Student: The target is a MoaF-like domain-containing protein.

Its sequence: MSKSFPYANRKFKLQMDNGLEVTNAYSGDGKTLNIEFLNGALKGTAMSVPFTWKAVTDKHFLISWQETDKSTVVHCDNFADKKSYAYYTMMDGSFFVMEGVIEEMA

The starting nanobody: QLQLVESGGGLVQAGGSLRLSCTASGSYSAIGWFRQGPGKEREFVAVIIASDGKTYYVDSVKGRFTISRDNAKNTLYLQMNSLKSEDTAVYYCAAATIISAQYFHYWGKGTRVTVSS

Modelled complex:
Amino acid sequence: MSKSFPYANRKFKLQMDNGLEVTNAYSGDGKTLNIEFLNGALKGTAMSVPFTWKAVTDKHFLISWQETDKSTVVHCDNFADKKSYAYYTMMDGSFFVMEGVIEEMA
Amino acid sequence: QLQLVESGGGLVQAGGSLRLSCTASGSYSAIGWFRQGPGKEREFVAVIIASDGKTYYVDSVKGRFTISRDNAKNTLYLQMNSLKSEDTAVYYCAAATIISAQYFHYWGKGTRVTVSS
Repeated sequence: MSKSFPYANRKFKLQMDNGLEVTNAYSGDGKTLNIEFLNGALKGTAMSVPFTWKAVTDKHFLISWQETDKSTVVHCDNFADKKSYAYYTMMDGSFFVMEGVIEEMA
Repeated sequence: QLQLVESGGGLVQAGGSLRLSCTASGSYSAIGWFRQGPGKEREFVAVIIASDGKTYYVDSVKGRFTISRDNAKNTLYLQMNSLKSEDTAVYYCAAATIISAQYFHYWGKGTRVTVSS
């Protein structure tokens, strides 16, 4: 029996220390993440990505995906303590590290 | 390295139409248009998301501008109708390699659009 993603059908707001603000909405089957941009140049746009996840502790979830050009995003999200850590590696070698607050939306 | 080459800018009367083109030399996660008017900061105009083809527009151009692409030619278009003097700007084609960070790494040199009254 495969494990299900505990946060399926749930939606979270992220506010990161570089100024990025998004919502992360997880699909009911726990395999797709919809990201909507709340600020910046792409405010009001959204994207959907298939993602993988692993519970590292009771509180810490690795959540990762690749974008179309194979750039890679890894999050370590602590939903219980409302902390998010994100590591972004681009195909051109650019590398972004950010952290912030993650809160469930009503 | 992704290169973006714009064309199609020019002088046009208010109420007129113009179509901009941008040819891309490679792949991207999102591609779109930004513009910078006289004395203003660069602003988002429109974008296409490569994975699902969805399009998004800044409110001031909705209903007037249409973004589209021809994947066989790897070419992006902006059809601008009902042009207004406030649309006067240098228009830049830009491409993102990571949309989730809103990182537009690649930029064209721009094409000037002037809308006369």

Every structure and binding effect here is computed, and none is measured.

Numbering each chain sequentially, what's the binder change I99W likely to do to binding?

Tutor: Likely nothing. It replaces a branched hydrophobic side chain in CDR3, the third binding loop, with a much larger aromatic one. Neither version has a reliable placement on the target, so contacts can't explain the result. The starting design remains the baseline.

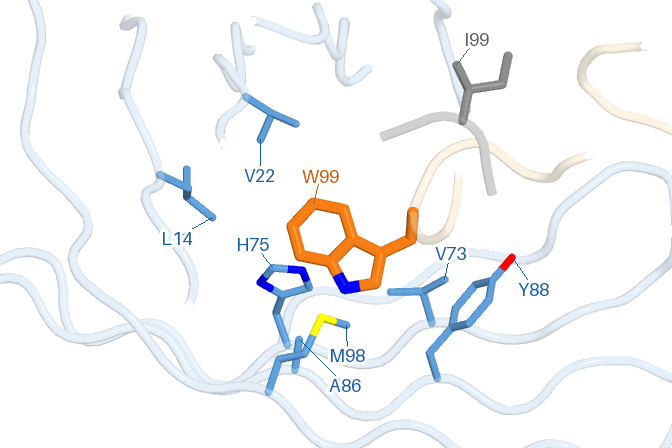
I99W near target Val73, Tyr88 and Met98, with the old binder laid onto the new pose, the old side chain gray, the new one orange and target residues blue. These views use one predicted model apiece and draw its polar contacts as dashes; some don't hold up in repeat predictions, and the text doesn't count them.

Student: If the V47M mutant were made, would it lose grip on the target?

Tutor: No, its predicted grip stays about the same. Methionine is longer and more flexible than valine but keeps this framework position, just before CDR2, hydrophobic. How the binder docks remains uncertain.

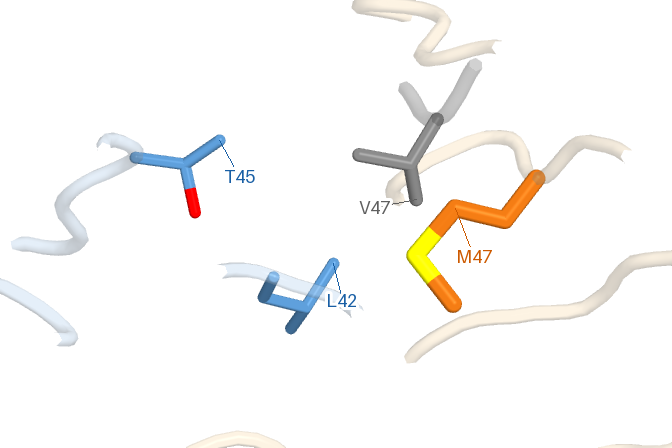
V47M with target Leu42 and Thr45.

Student: If we swap in Y103W, does the binder hold on any differently?

Tutor: Not really; the prediction is much as before. In the mutant, this CDR3 tryptophan rests against target Tyr88, Phe96 and Met98, a chemically reasonable setting for a large ring. The baseline has no dependable contacts to compare, and these bring no clear gain, so Tyr103 stays.

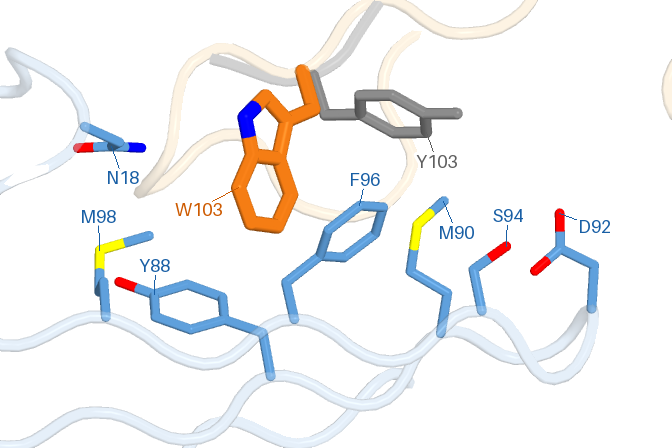
Y103W among target Tyr88, Met90, Phe96 and Met98.

Student: What's I98S likely to do to binding?

Tutor: Likely little or nothing. A bulky hydrophobic residue in CDR3 becomes small and polar. Ser98 lies against target Met90, whereas Ile98 can't be placed reliably, but that contact doesn't translate into an advantage.

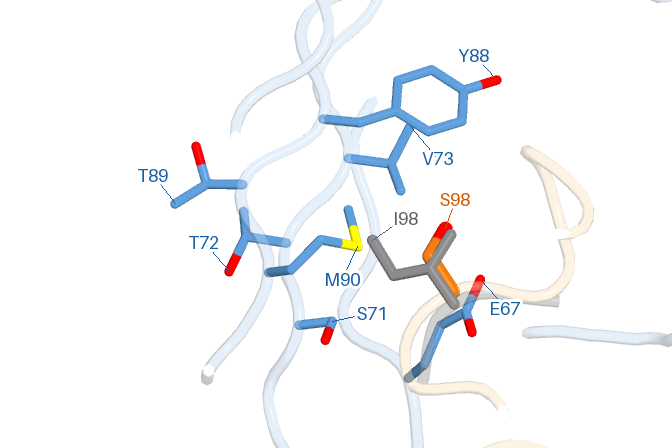
I98S near target Ser71, Tyr88 and Met90.

Student: Would the V47E mutant lose grip?

Tutor: Yes, its grip is predicted to loosen. Neither it nor the baseline docks convincingly, so no particular contact can be blamed. Since methionine is tolerated here, one inference is that this framework site suits nonpolar side chains better than a negative charge, which is costly to shield from water.

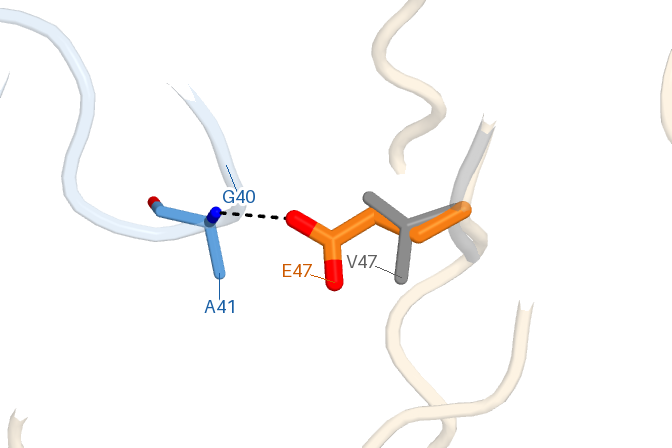
V47E near target Gly40 and Ala41, with the old binder laid onto the new pose.

Student: With Y28F swapped in, does the binder hold on any differently?

Tutor: Not really; its expected hold is about the same. This CDR1 change removes a hydroxyl and keeps the ring. With both placements uncertain, I can't say whether either group meets the target.

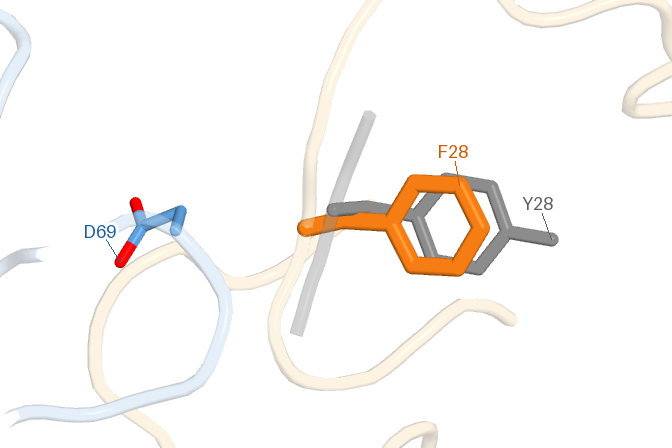
Y28F with target Asp69.

Student: What's S29R likely to do to binding?

Tutor: Likely diminish it. A small CDR1 serine becomes a long, positively charged arginine. Its bulk or charge may be hard to accommodate, but neither version gives a trustworthy pose to check that against.

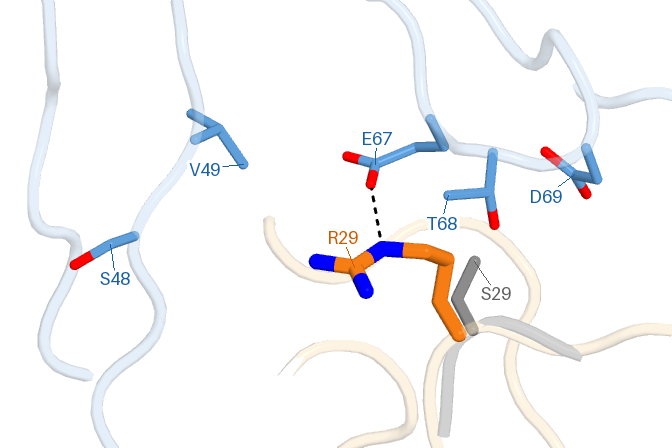
S29R near target Glu67, Thr68 and Asp69.

Student: If the A101W mutant were made, would its grip suffer?

Tutor: Yes, the predicted grip is weaker. Tryptophan needs far more room than alanine's methyl group, so crowding at this CDR3 position is plausible. That is only an inference, because the docking is unresolved with either residue.

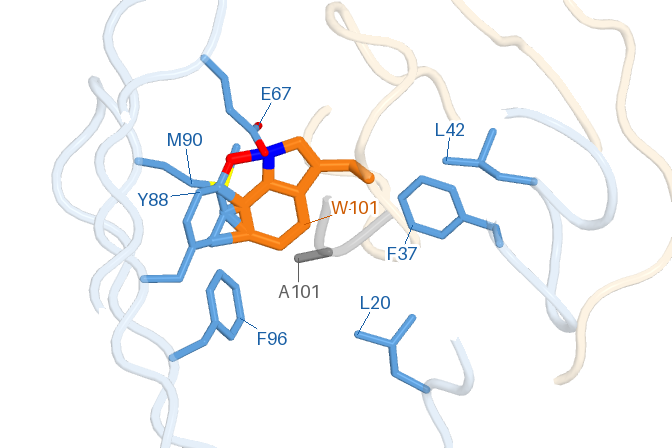
A101W among target Leu20, Phe37, Tyr88 and Phe96.

Student: If we swap in Y103T, is the hold any different?

Tutor: Not really, according to the prediction. The short Thr103 makes no consistent contact with the target, and the baseline tyrosine's partners are uncertain. Tyrosine, tryptophan and threonine all fare similarly, suggesting that side-chain size here matters little in this baseline.

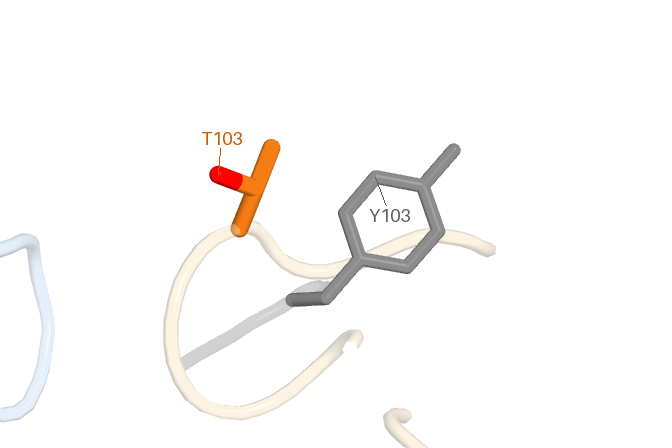
Y103T with the old binder laid onto the new pose and no target residue close enough to draw.

Student: What's Y56D likely to do to binding?

Tutor: Likely nothing much. An aromatic residue just after CDR2 becomes short and acidic. It is a substantial chemical change, but neither binder settles into a clear pose that would explain the indifference.

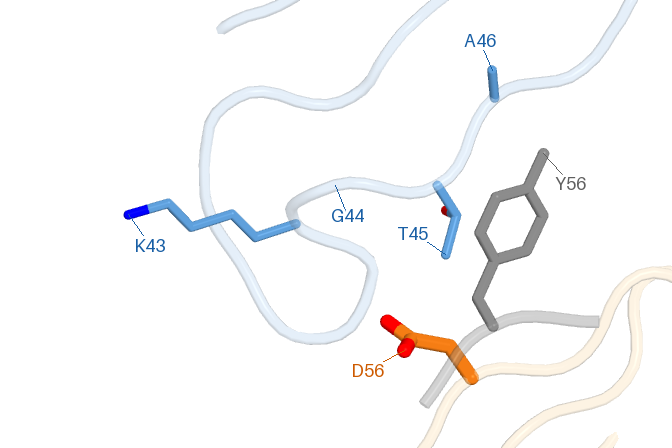
Y56D near target Lys43, Thr45 and Ala46.

Student: Would a Q102V mutant lose grip on the target?

Tutor: Yes, it is expected to hold more loosely. Valine takes away glutamine's reach and its hydrogen-bonding amide at this CDR3 position. Either loss could matter, though there are no reliable contacts to compare. The baseline is still the starting design.

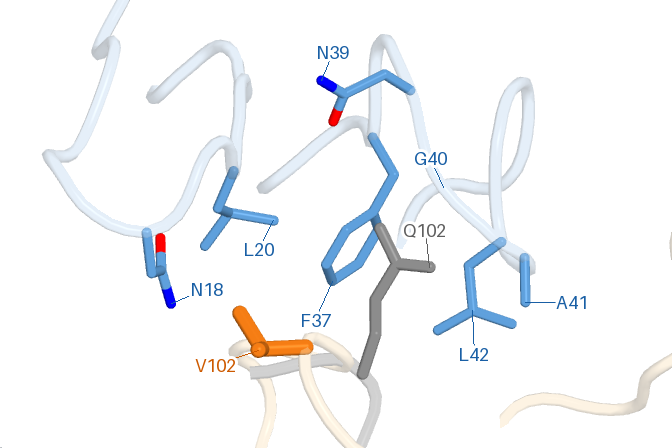
Q102V near target Phe37, Asn39, Ala41 and Leu42.

Student: If we swap in I98A, does the binder hold on any differently?

Tutor: Yes, it is predicted to hold on far better. Where the baseline has no convincing pose, this mutant seats Ala98 against target Met90. Isoleucine may be too bulky to let CDR3 settle there. Smallness alone seems insufficient, since serine also touches Met90 without a gain; alanine's nonpolar methyl may suit the methionine better than a hydroxyl does. I98A becomes the baseline.

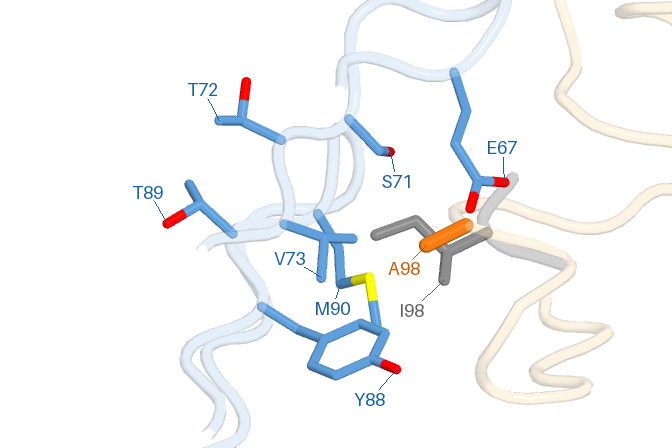
I98A near target Ser71, Tyr88 and Met90.

Student: On that baseline, what's I99V likely to do to binding?

Tutor: Likely enhance it greatly. Ile99 touches target Phe37, Leu42 and Met47, and its backbone hydrogen-bonds to target Glu67. Valine, one carbon smaller, keeps only the Met47 contact and that bond.

Elsewhere, binder Ser29 now meets target Glu67, and binder Phe34 meets target Ala41. Target Ser71 loses a hydrogen bond from binder Thr97 and gains one with the backbone of Ala98. Trimming the side chain may let the whole binder seat better, outweighing the local packing it gives up. The baseline is now I98A+I99V.

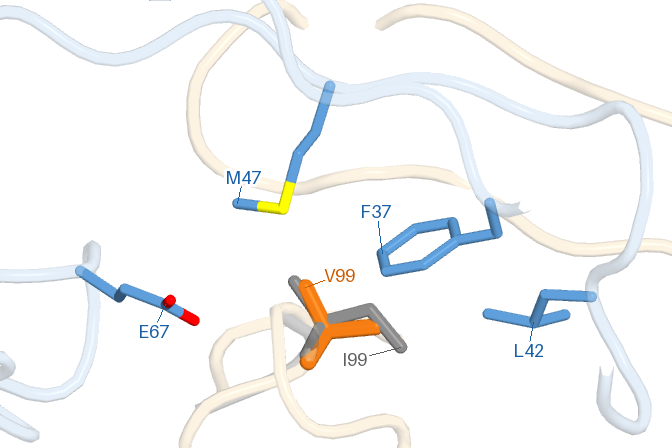
I99V with target Phe37, Leu42, Met47 and Glu67.

Student: If Q102Y were added, would the binder lose grip?

Tutor: Yes, its predicted grip loosens sharply. In the baseline, Gln102 nestles against target Phe37, Gly40 and Leu42 and hydrogen-bonds to the backbone of Asn39, Ala41 and Leu42. With tyrosine, the binder no longer has a dependable pose. An amide can both donate and accept hydrogen bonds along this target loop, an arrangement that probably neither tyrosine nor the earlier valine can reproduce. Gln102 stays.

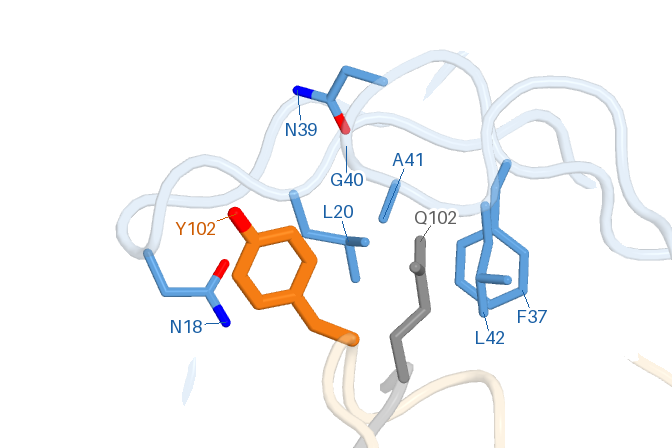
Q102Y near target Phe37, Asn39, Gly40, Ala41 and Leu42.

Student: Does swapping in V99N alter the hold?

Tutor: Yes, the modelled hold is far weaker. Val99 leans on target Met47 while its backbone bonds to target Glu67; with asparagine, the docking becomes uncertain. The two residues are similar in size, so the likely trouble is a polar amide where a compact hydrophobic group fits. The baseline keeps valine.

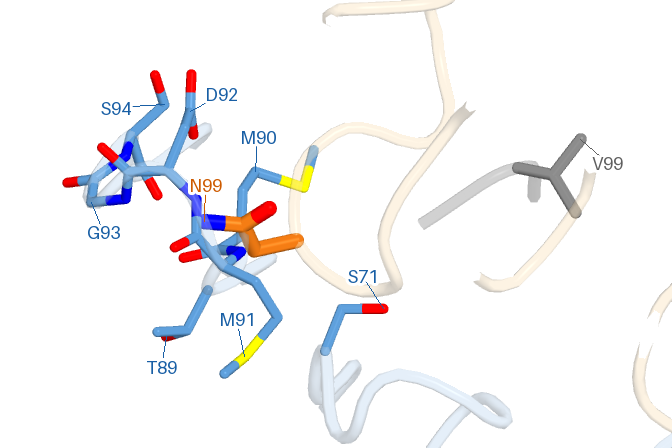
V99N laid onto the earlier design's pose, with target Ser71, Met90, Met91 and Asp92.

Student: What's S100I likely to do to binding?

Tutor: Likely diminish it greatly. Ser100, in CDR3, touches target Met47 and hydrogen-bonds to target Glu67 through both backbone and side chain. Isoleucine keeps the Met47 contact and backbone bond and adds packing against target Ile35, Phe37 and Tyr88, but has no hydroxyl for Glu67.

Other contacts shift too. Binder Ser29 gains a hydrogen bond to target Asp69, the Thr97 backbone gains one to target Ser71, and Val99 reaches target Phe37. Meanwhile, binder Phe34 leaves target Ala41, and Thr97 loses its bond to Asp69 and its contact with target Met90. The extra hydrophobic packing apparently can't repay depriving a charged group of its partner and disturbing the neighbors.

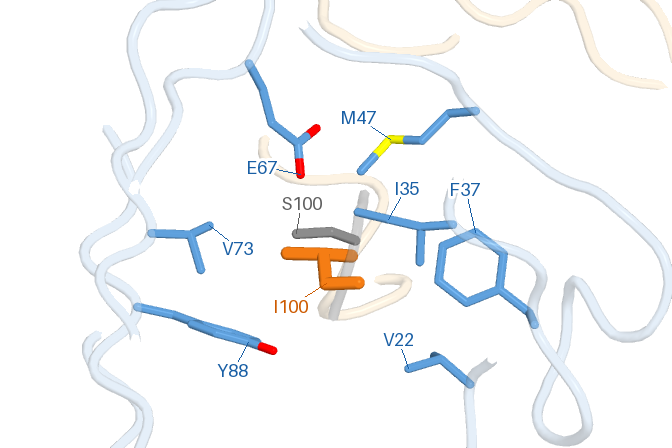
S100I among target Ile35, Phe37, Met47, Glu67 and Tyr88.

Student: Which design comes out best overall?

Tutor: I98A+I99V, which has a confidently modelled interface and is predicted to bind far better than the start.

Its sequence: QLQLVESGGGLVQAGGSLRLSCTASGSYSAIGWFRQGPGKEREFVAVIIASDGKTYYVDSVKGRFTISRDNAKNTLYLQMNSLKSEDTAVYYCAAATAVSAQYFHYWGKGTRVTVSS

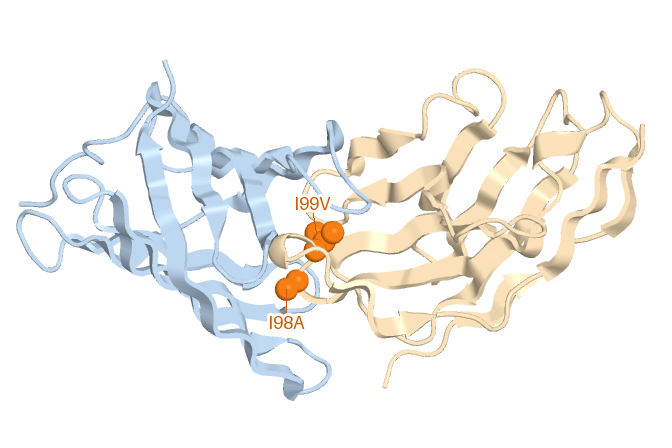
The whole final complex, with the target pale blue, the binder pale orange and the I98A+I99V side chains as orange spheres.

Student: So what does this target want from a binder?

Tutor: The predictions favor a CDR3 with compact side chains against the target's strands: alanine at binder position 98 beside target Met90, valine at 99 beside Met47, and alanine rather than tryptophan at 101 beside Tyr88. They also favor specific polar partners, with binder Ser100 bonding to target Glu67 and Gln102 to the backbone of the loop from Asn39 to Leu42.

Around that core, binder Thr97 bonds to target Asp69, and Tyr103 and His105 to target Asp92. Binder Tyr56 lies on target Thr45 and Ala46, while Phe44 and Phe104 cover target Leu42. The neutral changes at 56 and 103 come from a baseline with no settled pose, so they don't show that those tyrosines are dispensable here.

The predictions argue against glutamate at binder position 47, arginine at 29, asparagine at 99, and valine or tyrosine at 102. Above all, they discourage adding hydrophobic bulk from 98 to 101 just to make more contacts, and favor small residues there that leave the hydrogen bonds to the target intact.